Nanobody design against a lipoyl-binding domain-containing protein from the PVC group

Target sequence: MKLKMKMPDLSANEAEIEVVRWLIEPGQAVKRGQPLVEVQTDKAVVEVEALATGVLVEHCVAPGAVVTVGQAIAVLEIAELP

Starting nanobody, numbered sequentially along the chain: QVQLVESGGGLVQAGGSLRLSCAASGSISTKNIMGWYRQAPGKQRELVAAITDSGSEAYADSVKGRFTISRDNAKNTVYLQMNSLKPGDTAVYYCNLFEKGGSDEYDYWGQGTQVTVSS

Co-folded model of the target and the binder:
């Protein structure tokens, strides 16, 4: 099944967030809690983590893109739990 | 040790709405992932939505646009607002909390709450 991850709210206001670099490429396995992408806020570089174990299918945004809260950033292919 | 208590399930007509709540208590790390899973009869348990302590959200394609996950970090409580419910959403809904303790990983599960959507 596919899981769509969204850009979190990393600030109190509608701050723009820049994608710095991806740590995992499409086709690679990921574990729940593993950093996927570094993003830049006005205060720091922050890692956004995988919310489930599976395979990264898609980068929805490219490095250098400026994104808003709630925008899709990644698609994971995940297995149902036993 | 963490305990999870779900509430808010019930019987609802197709097109209706329900709001699930899950309160976590016990020793909970500040970095965690809370989520909702569901299991229909004869099916495997599947992830519906998840949210981190920092507010990252993820949704299964089957519920995108209809369900909204949220959390109150002060109460360690996660919510699932379920709108435009369909008979296919009928399942037991389980709350989950995932956290790491050093190299160890911990999963905690609630007892589940029944959601039944009638046509």
């Amino acid at each position: 099944m596919k899981l769509k991850m969204k850009m979190p709210d990393l600030s109190a206001n509608e701050a723009e967030i820049e994608v710095v670099r991806w740590l995992i490429e499409p086709g690679q396995a990921v574990k729940r809690g593993q950093p996927l992408v570094e993003v830049q806020t006005d205060k720091a570089v922050v890692e956004v983590e995988a919310l489930a174990t599976g395979v990264l299918v898609e980068h929805c945004v490219a490095p250098g893109a400026v994104v808003t809260v709630g925008q899709a950033i990644a698609v994971l292919e995940i297995a149902e739990l036993p | 040790q963490v305990q999870l208590v779900e509430s808010g399930g019930g019987l609802v007509q197709a097109g209706g709405s329900l709001r699930l709540s899950c309160a976590a208590s016990g020793s909970i790390s500040t970095k965690n992932i809370m989520g909702w899973y569901r299991q229909a009869p004869g099916k495997q348990r599947e992830l519906v939505a998840a949210i981190t302590d920092s507010g990252s959200e993820a949704y299964a394609d089957s519920v995108k646009g209809r369900f909204t996950i949220s959390r109150d970090n002060a109460k360690n409580t996660v919510y699932l607002q379920m709108n435009s419910l369909k008979p296919g959403d009928t399942a037991v809904y389980y709350c989950n909390l995932f956290e790491k303790g050093g190299s160890d990983e911990y999963d905690y599960w609630g007892q589940g709450t029944q959601v039944t959507v009638s046509s």

All structures and outcomes here are model predictions, and none was checked by experiment.

Round 1 tried A58I+Y59F in CDR2, and the predicted effect on binding was strongly unfavorable. A58 had nestled against target L3, M5 and L51, while Y59 formed a backbone hydrogen bond with target K4 and lay against K6. The variant could not be placed reliably. Isoleucine may have crowded a tight site, though the loss of the tyrosine hydroxyl could also have contributed.

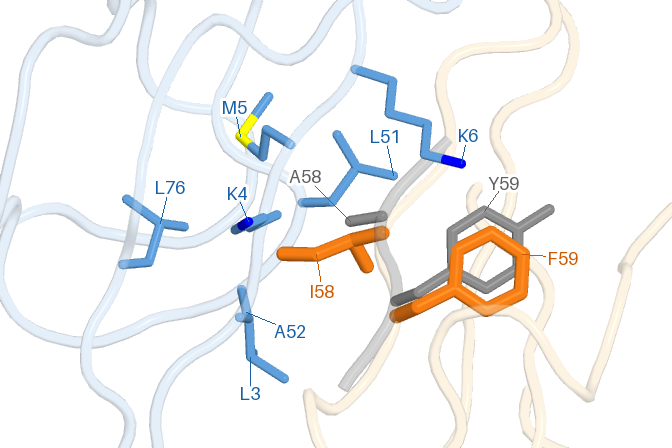
A58I+Y59F near target L3, K4, M5, K6 and L51, with old side chains in gray, new ones in orange and target residues in blue. Throughout, dashed lines are the polar contacts of just the one model drawn; the text goes by what most predictions agree on, which may be fewer bonds.

With I33N installed in CDR1, round 2 gave a predicted inferior binder. Isoleucine had rested on target R32 and L51, whereas asparagine only grazed R32 and E49. A polar amide was probably a poor substitute for a hydrocarbon beside the leucine.

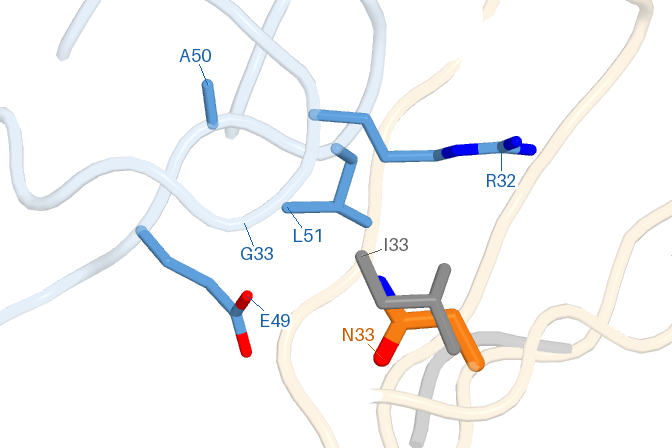
I33N beside target R32, E49 and L51.

Round 3 turned to F98Q in CDR3, which badly hurt modelled binding. The phenyl ring had lain against target R32, and without it no dependable binding arrangement emerged. An aromatic face can pair with arginine's flat, positive guanidinium group in a way glutamine cannot.

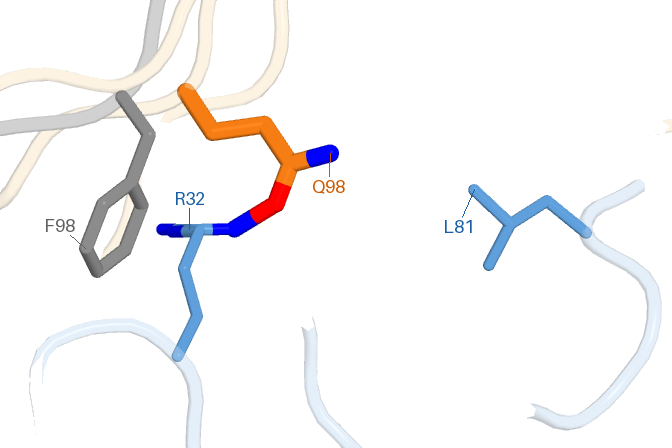
F98Q with target R32 and L81.

Carrying D107S in CDR3, the round 4 binder was expected to attach much less firmly. D107 had formed a salt bridge with target R32, which short, neutral serine could not reproduce, and the binder's position became uncertain.

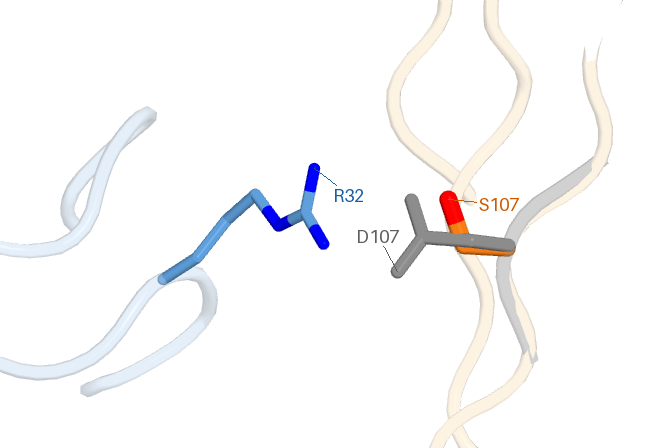
D107S near target R32, overlaid on the working design's pose.

For D107A in round 5, the computed effect was also strongly unfavorable, again without a well-defined complex. Since polar and nonpolar replacements fared alike, the carboxylate facing target R32 seemed to be what mattered.

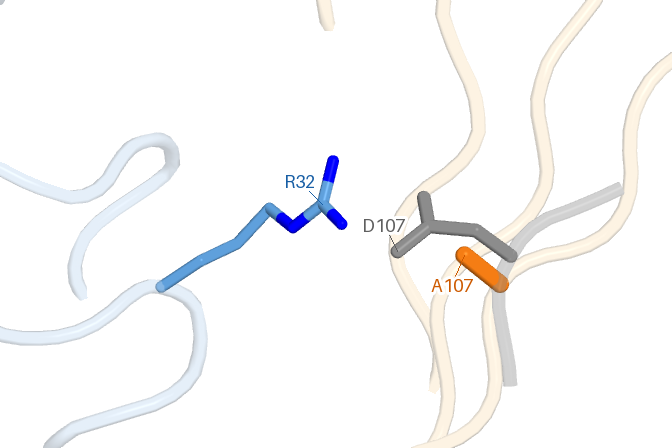
D107A beside target R32.

With F98Y in round 6, the model predicted a weaker binder. Tyrosine still leaned on target R32 as phenylalanine had, so the contacts did not explain the decline. It was milder than with glutamine, consistent with a preference for a ring here.

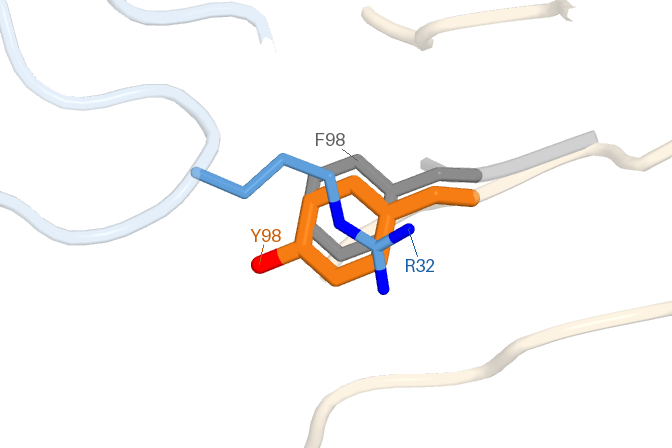
F98Y beside target R32.

Round 7 brought E57Q in CDR2, which helped predicted binding and entered the working design. Both residues made the same backbone hydrogen bond to target K6. Removing a negative charge may have suited this acidic target, but no new contact accounted for the gain.

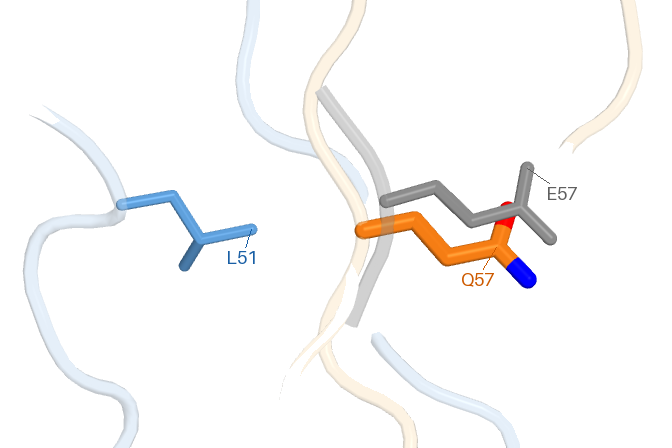
E57Q with target L51.

Carrying I51L+Q57L in CDR2, the round 8 binder was predicted to hold far less firmly. Binder residue 51 only brushed target L51 before and after. L57 kept the backbone bond to target K6 and also settled against that lysine. Nothing in these contacts explained the loss, and neither mutation could be singled out.

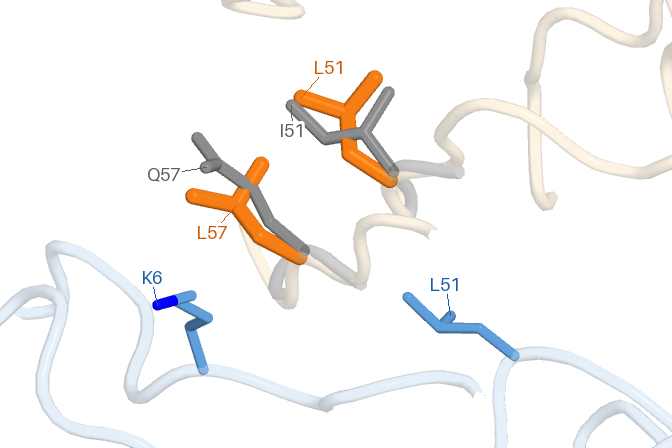
I51L+Q57L near target K6 and L51.

In round 9, Y59Q+F98W had essentially no net effect on computed binding and was not kept. Q59 retained the backbone bond to target K4 but gave up tyrosine's contact with K6. Tryptophan reached target G33 as well as R32, while binder N96 lost its hydrogen bond to R32. Gains and losses may have cancelled.

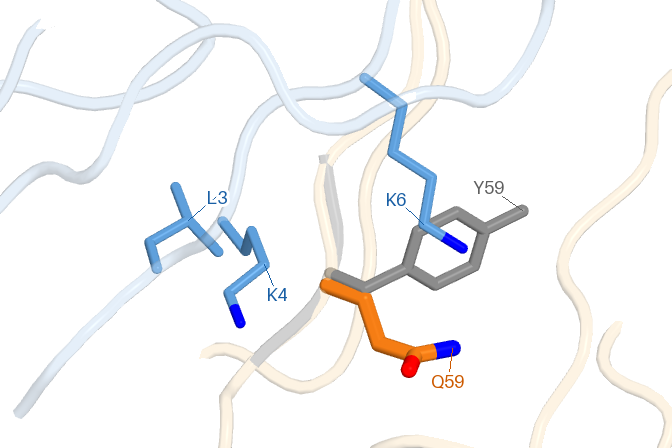
Y59Q near target L3, K4 and K6.

With S54G+F98W, round 10 produced a predicted superior binder, and both mutations joined the working design. In CDR2, S54 had skimmed target D9, and glycine made similarly faint contact with P8 and D9. Tryptophan again spanned target R32 and G33, this time with no loss of the N96 bond. Its broader ring was a plausible source of the gain, although glycine may also have eased the loop's shape.

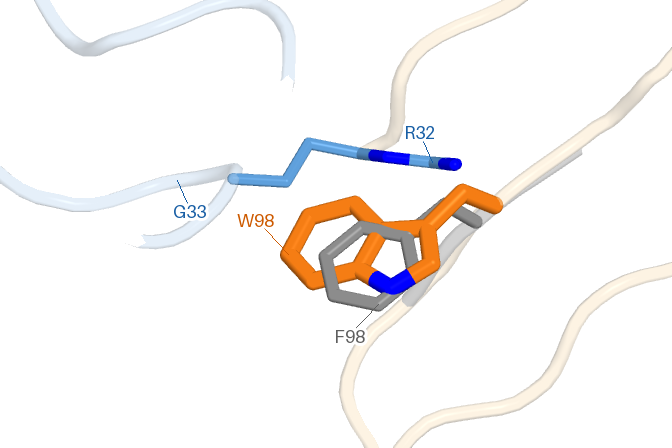
F98W beside target R32 and G33.

Round 11 examined A50I in CDR2, which severely weakened predicted binding. Alanine had sat against target L51, and with isoleucine the model found no convincing fit. The site apparently lacked room for a larger, branched side chain, even a hydrophobic one.

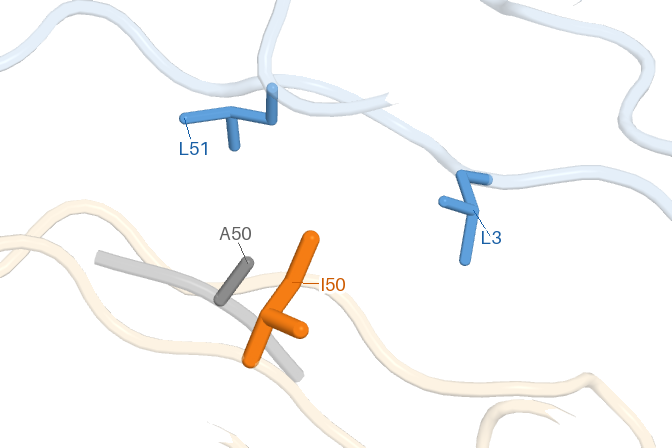
A50I near target L3 and L51.

Carrying Q57D+A58V, the round 12 binder was expected to grip far more weakly. Its placement was too uncertain to show what became of the backbone bond to target K6 or the contacts with L3, M5 and L51. Aspartate restored the negative charge removed in round 7 and valine added bulk at 58, so either could have been responsible.

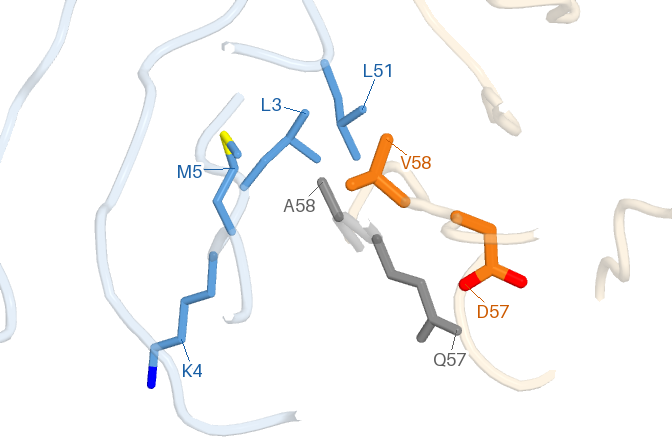
Q57D+A58V near target L3, K4, M5 and L51.

For I33V+A58S in round 13, the modelled effect was heavily unfavorable, and no stable placement was found. Valine shortened the side chain that had met target R32 and L51, and serine put a hydroxyl among target L3, M5 and L51. Both could have weakened the hydrophobic contact around that shared leucine.

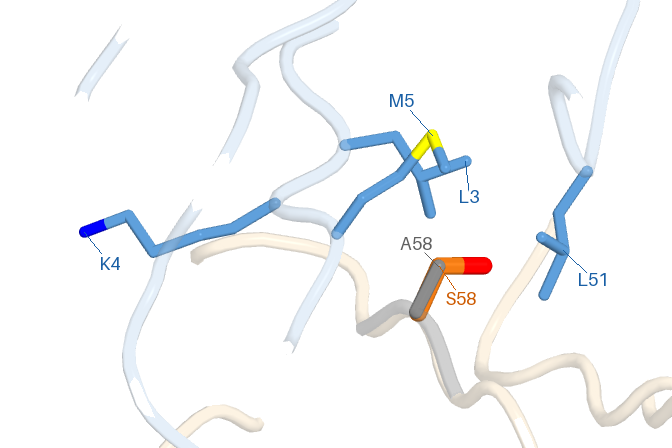
A58S near target L3, K4, M5 and L51, overlaid on the working design's pose.

With G54F+D107S, round 14 yielded a much poorer predicted binder. Glycine had lightly touched target P8 and D9, and phenylalanine merely grazed D9. S107 lost the salt bridge to target R32 and found no lasting partner. D107S alone had been very costly in round 4, so it could have accounted for this result.

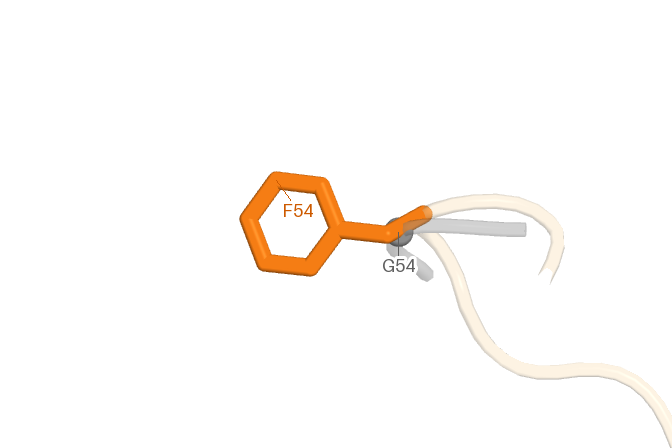
G54F, with no target residue close enough to be drawn.

Round 15 paired Y59R+D107N, which sharply reduced predicted binding and left the complex poorly defined. Arginine replaced the ring lying on target K6 with a positive charge near K4 and K6. Asparagine kept roughly the shape of aspartate but lacked its charge for target R32. Both changes looked electrostatically unhelpful, though their effects were not separated.

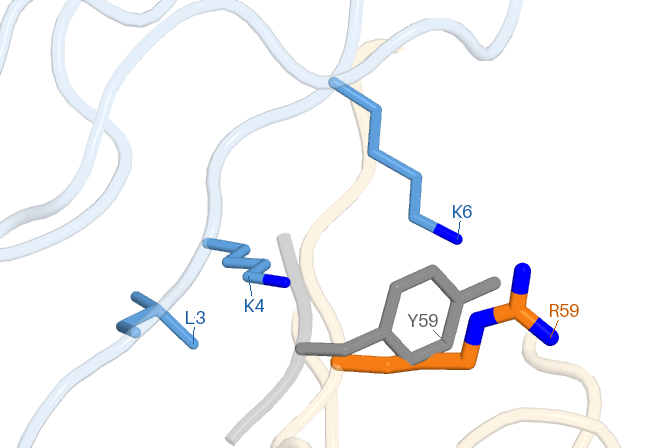
Y59R near target L3, K4 and K6.

Carrying A58F alone, the round 16 binder was predicted to attach far less firmly, with no trustworthy orientation on the target. This isolated position 58 and suggested that the space among target L3, M5 and L51 suited a methyl group but could not take a ring. Crowding would also fit the earlier isoleucine and valine variants, while serine's difficulty, if any, was more likely polarity.

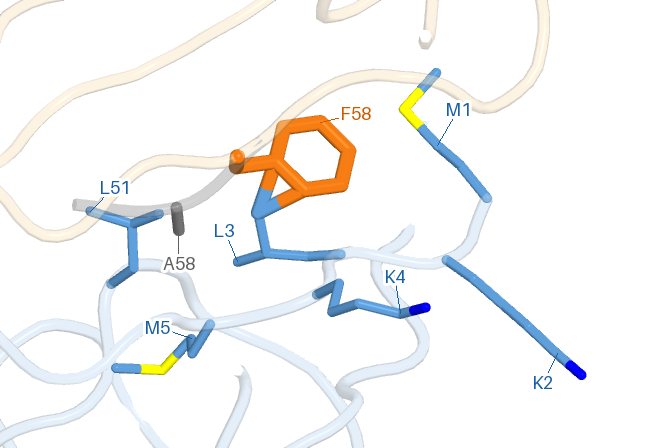
A58F near target L3, K4, M5 and L51.

In round 17, the computed effect of T52S+S56T in CDR2 was favorable, and the pair was carried into the working design. Residue 52 drew back from target L51 to a light touch, while residue 56 extended its contact from target P8 to V48 and L51. In effect a methyl group moved along the loop, perhaps to where it better covered this hydrophobic patch. Neither mutation was tried alone.

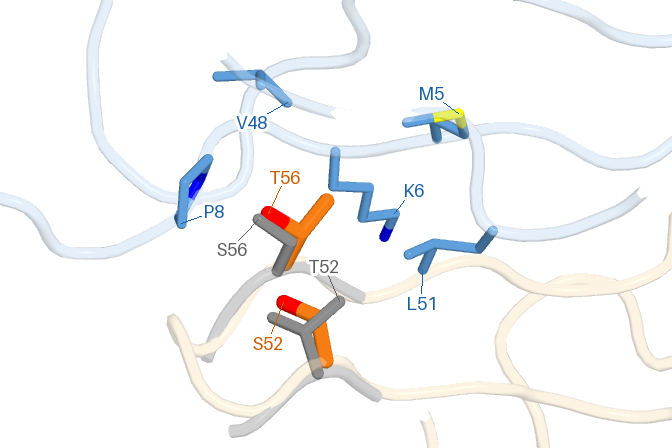
T52S+S56T near target M5, P8, V48 and L51.

With T56S+W98F, round 18 gave a weaker predicted binder. S56 kept target P8 and L51 but lost V48, and F98 kept target R32 but lost G33. This supported the value of the two larger side chains together, without showing how much each contributed.

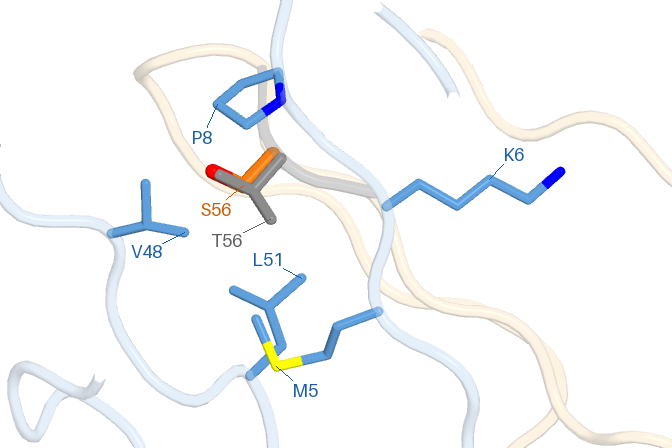
T56S near target M5, P8, V48 and L51.

The best design overall was the working design from round 17. It carried T52S+S54G+S56T+E57Q+F98W and was predicted to bind far better than the starting nanobody, with a confidently modelled interface.

Final sequence: QVQLVESGGGLVQAGGSLRLSCAASGSISTKNIMGWYRQAPGKQRELVAAISDGGTQAYADSVKGRFTISRDNAKNTVYLQMNSLKPGDTAVYYCNLWEKGGSDEYDYWGQGTQVTVSS

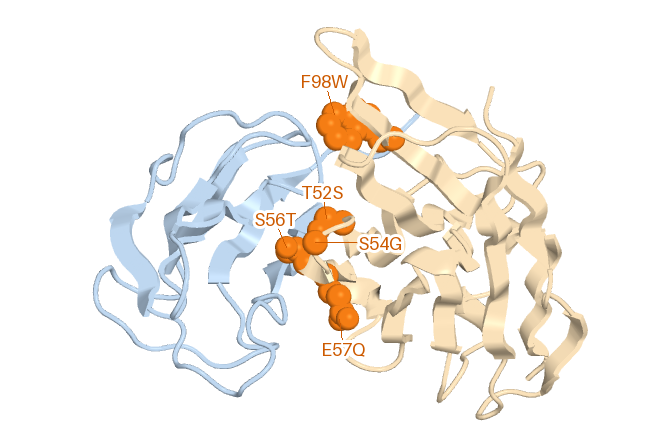
The final complex, with the target in pale blue, the binder in pale orange and side chains that differ from the start as orange spheres.

Taken together, the predictions favored a binder that surrounded target R32 with a negative charge at 107, a hydrogen-bonding asparagine at 96 and an aromatic ring at 98. Tryptophan was the ring in the best design, though it was only tested alongside other mutations. Around target L51, they favored close hydrophobic contact from isoleucine at 33, small alanines at 50 and 58, and threonine at 56 paired with serine at 52.

Binder residues 57, 59 and 61 made backbone hydrogen bonds along the target strand at K6, K4 and K2. Glutamine was preferred to glutamate at 57, and tyrosine remained at 59, lying against target K6. Framework residues completed the interface, with L47 on target L3 and I78, and Y37, R45 and W109 on target L81, but these were never varied.

The predictions argued most strongly against removing the charge at 107, giving up the ring at 98, or adding bulk at 50 or 58. Asparagine at 33 and tyrosine at 98 were less costly but still disfavored.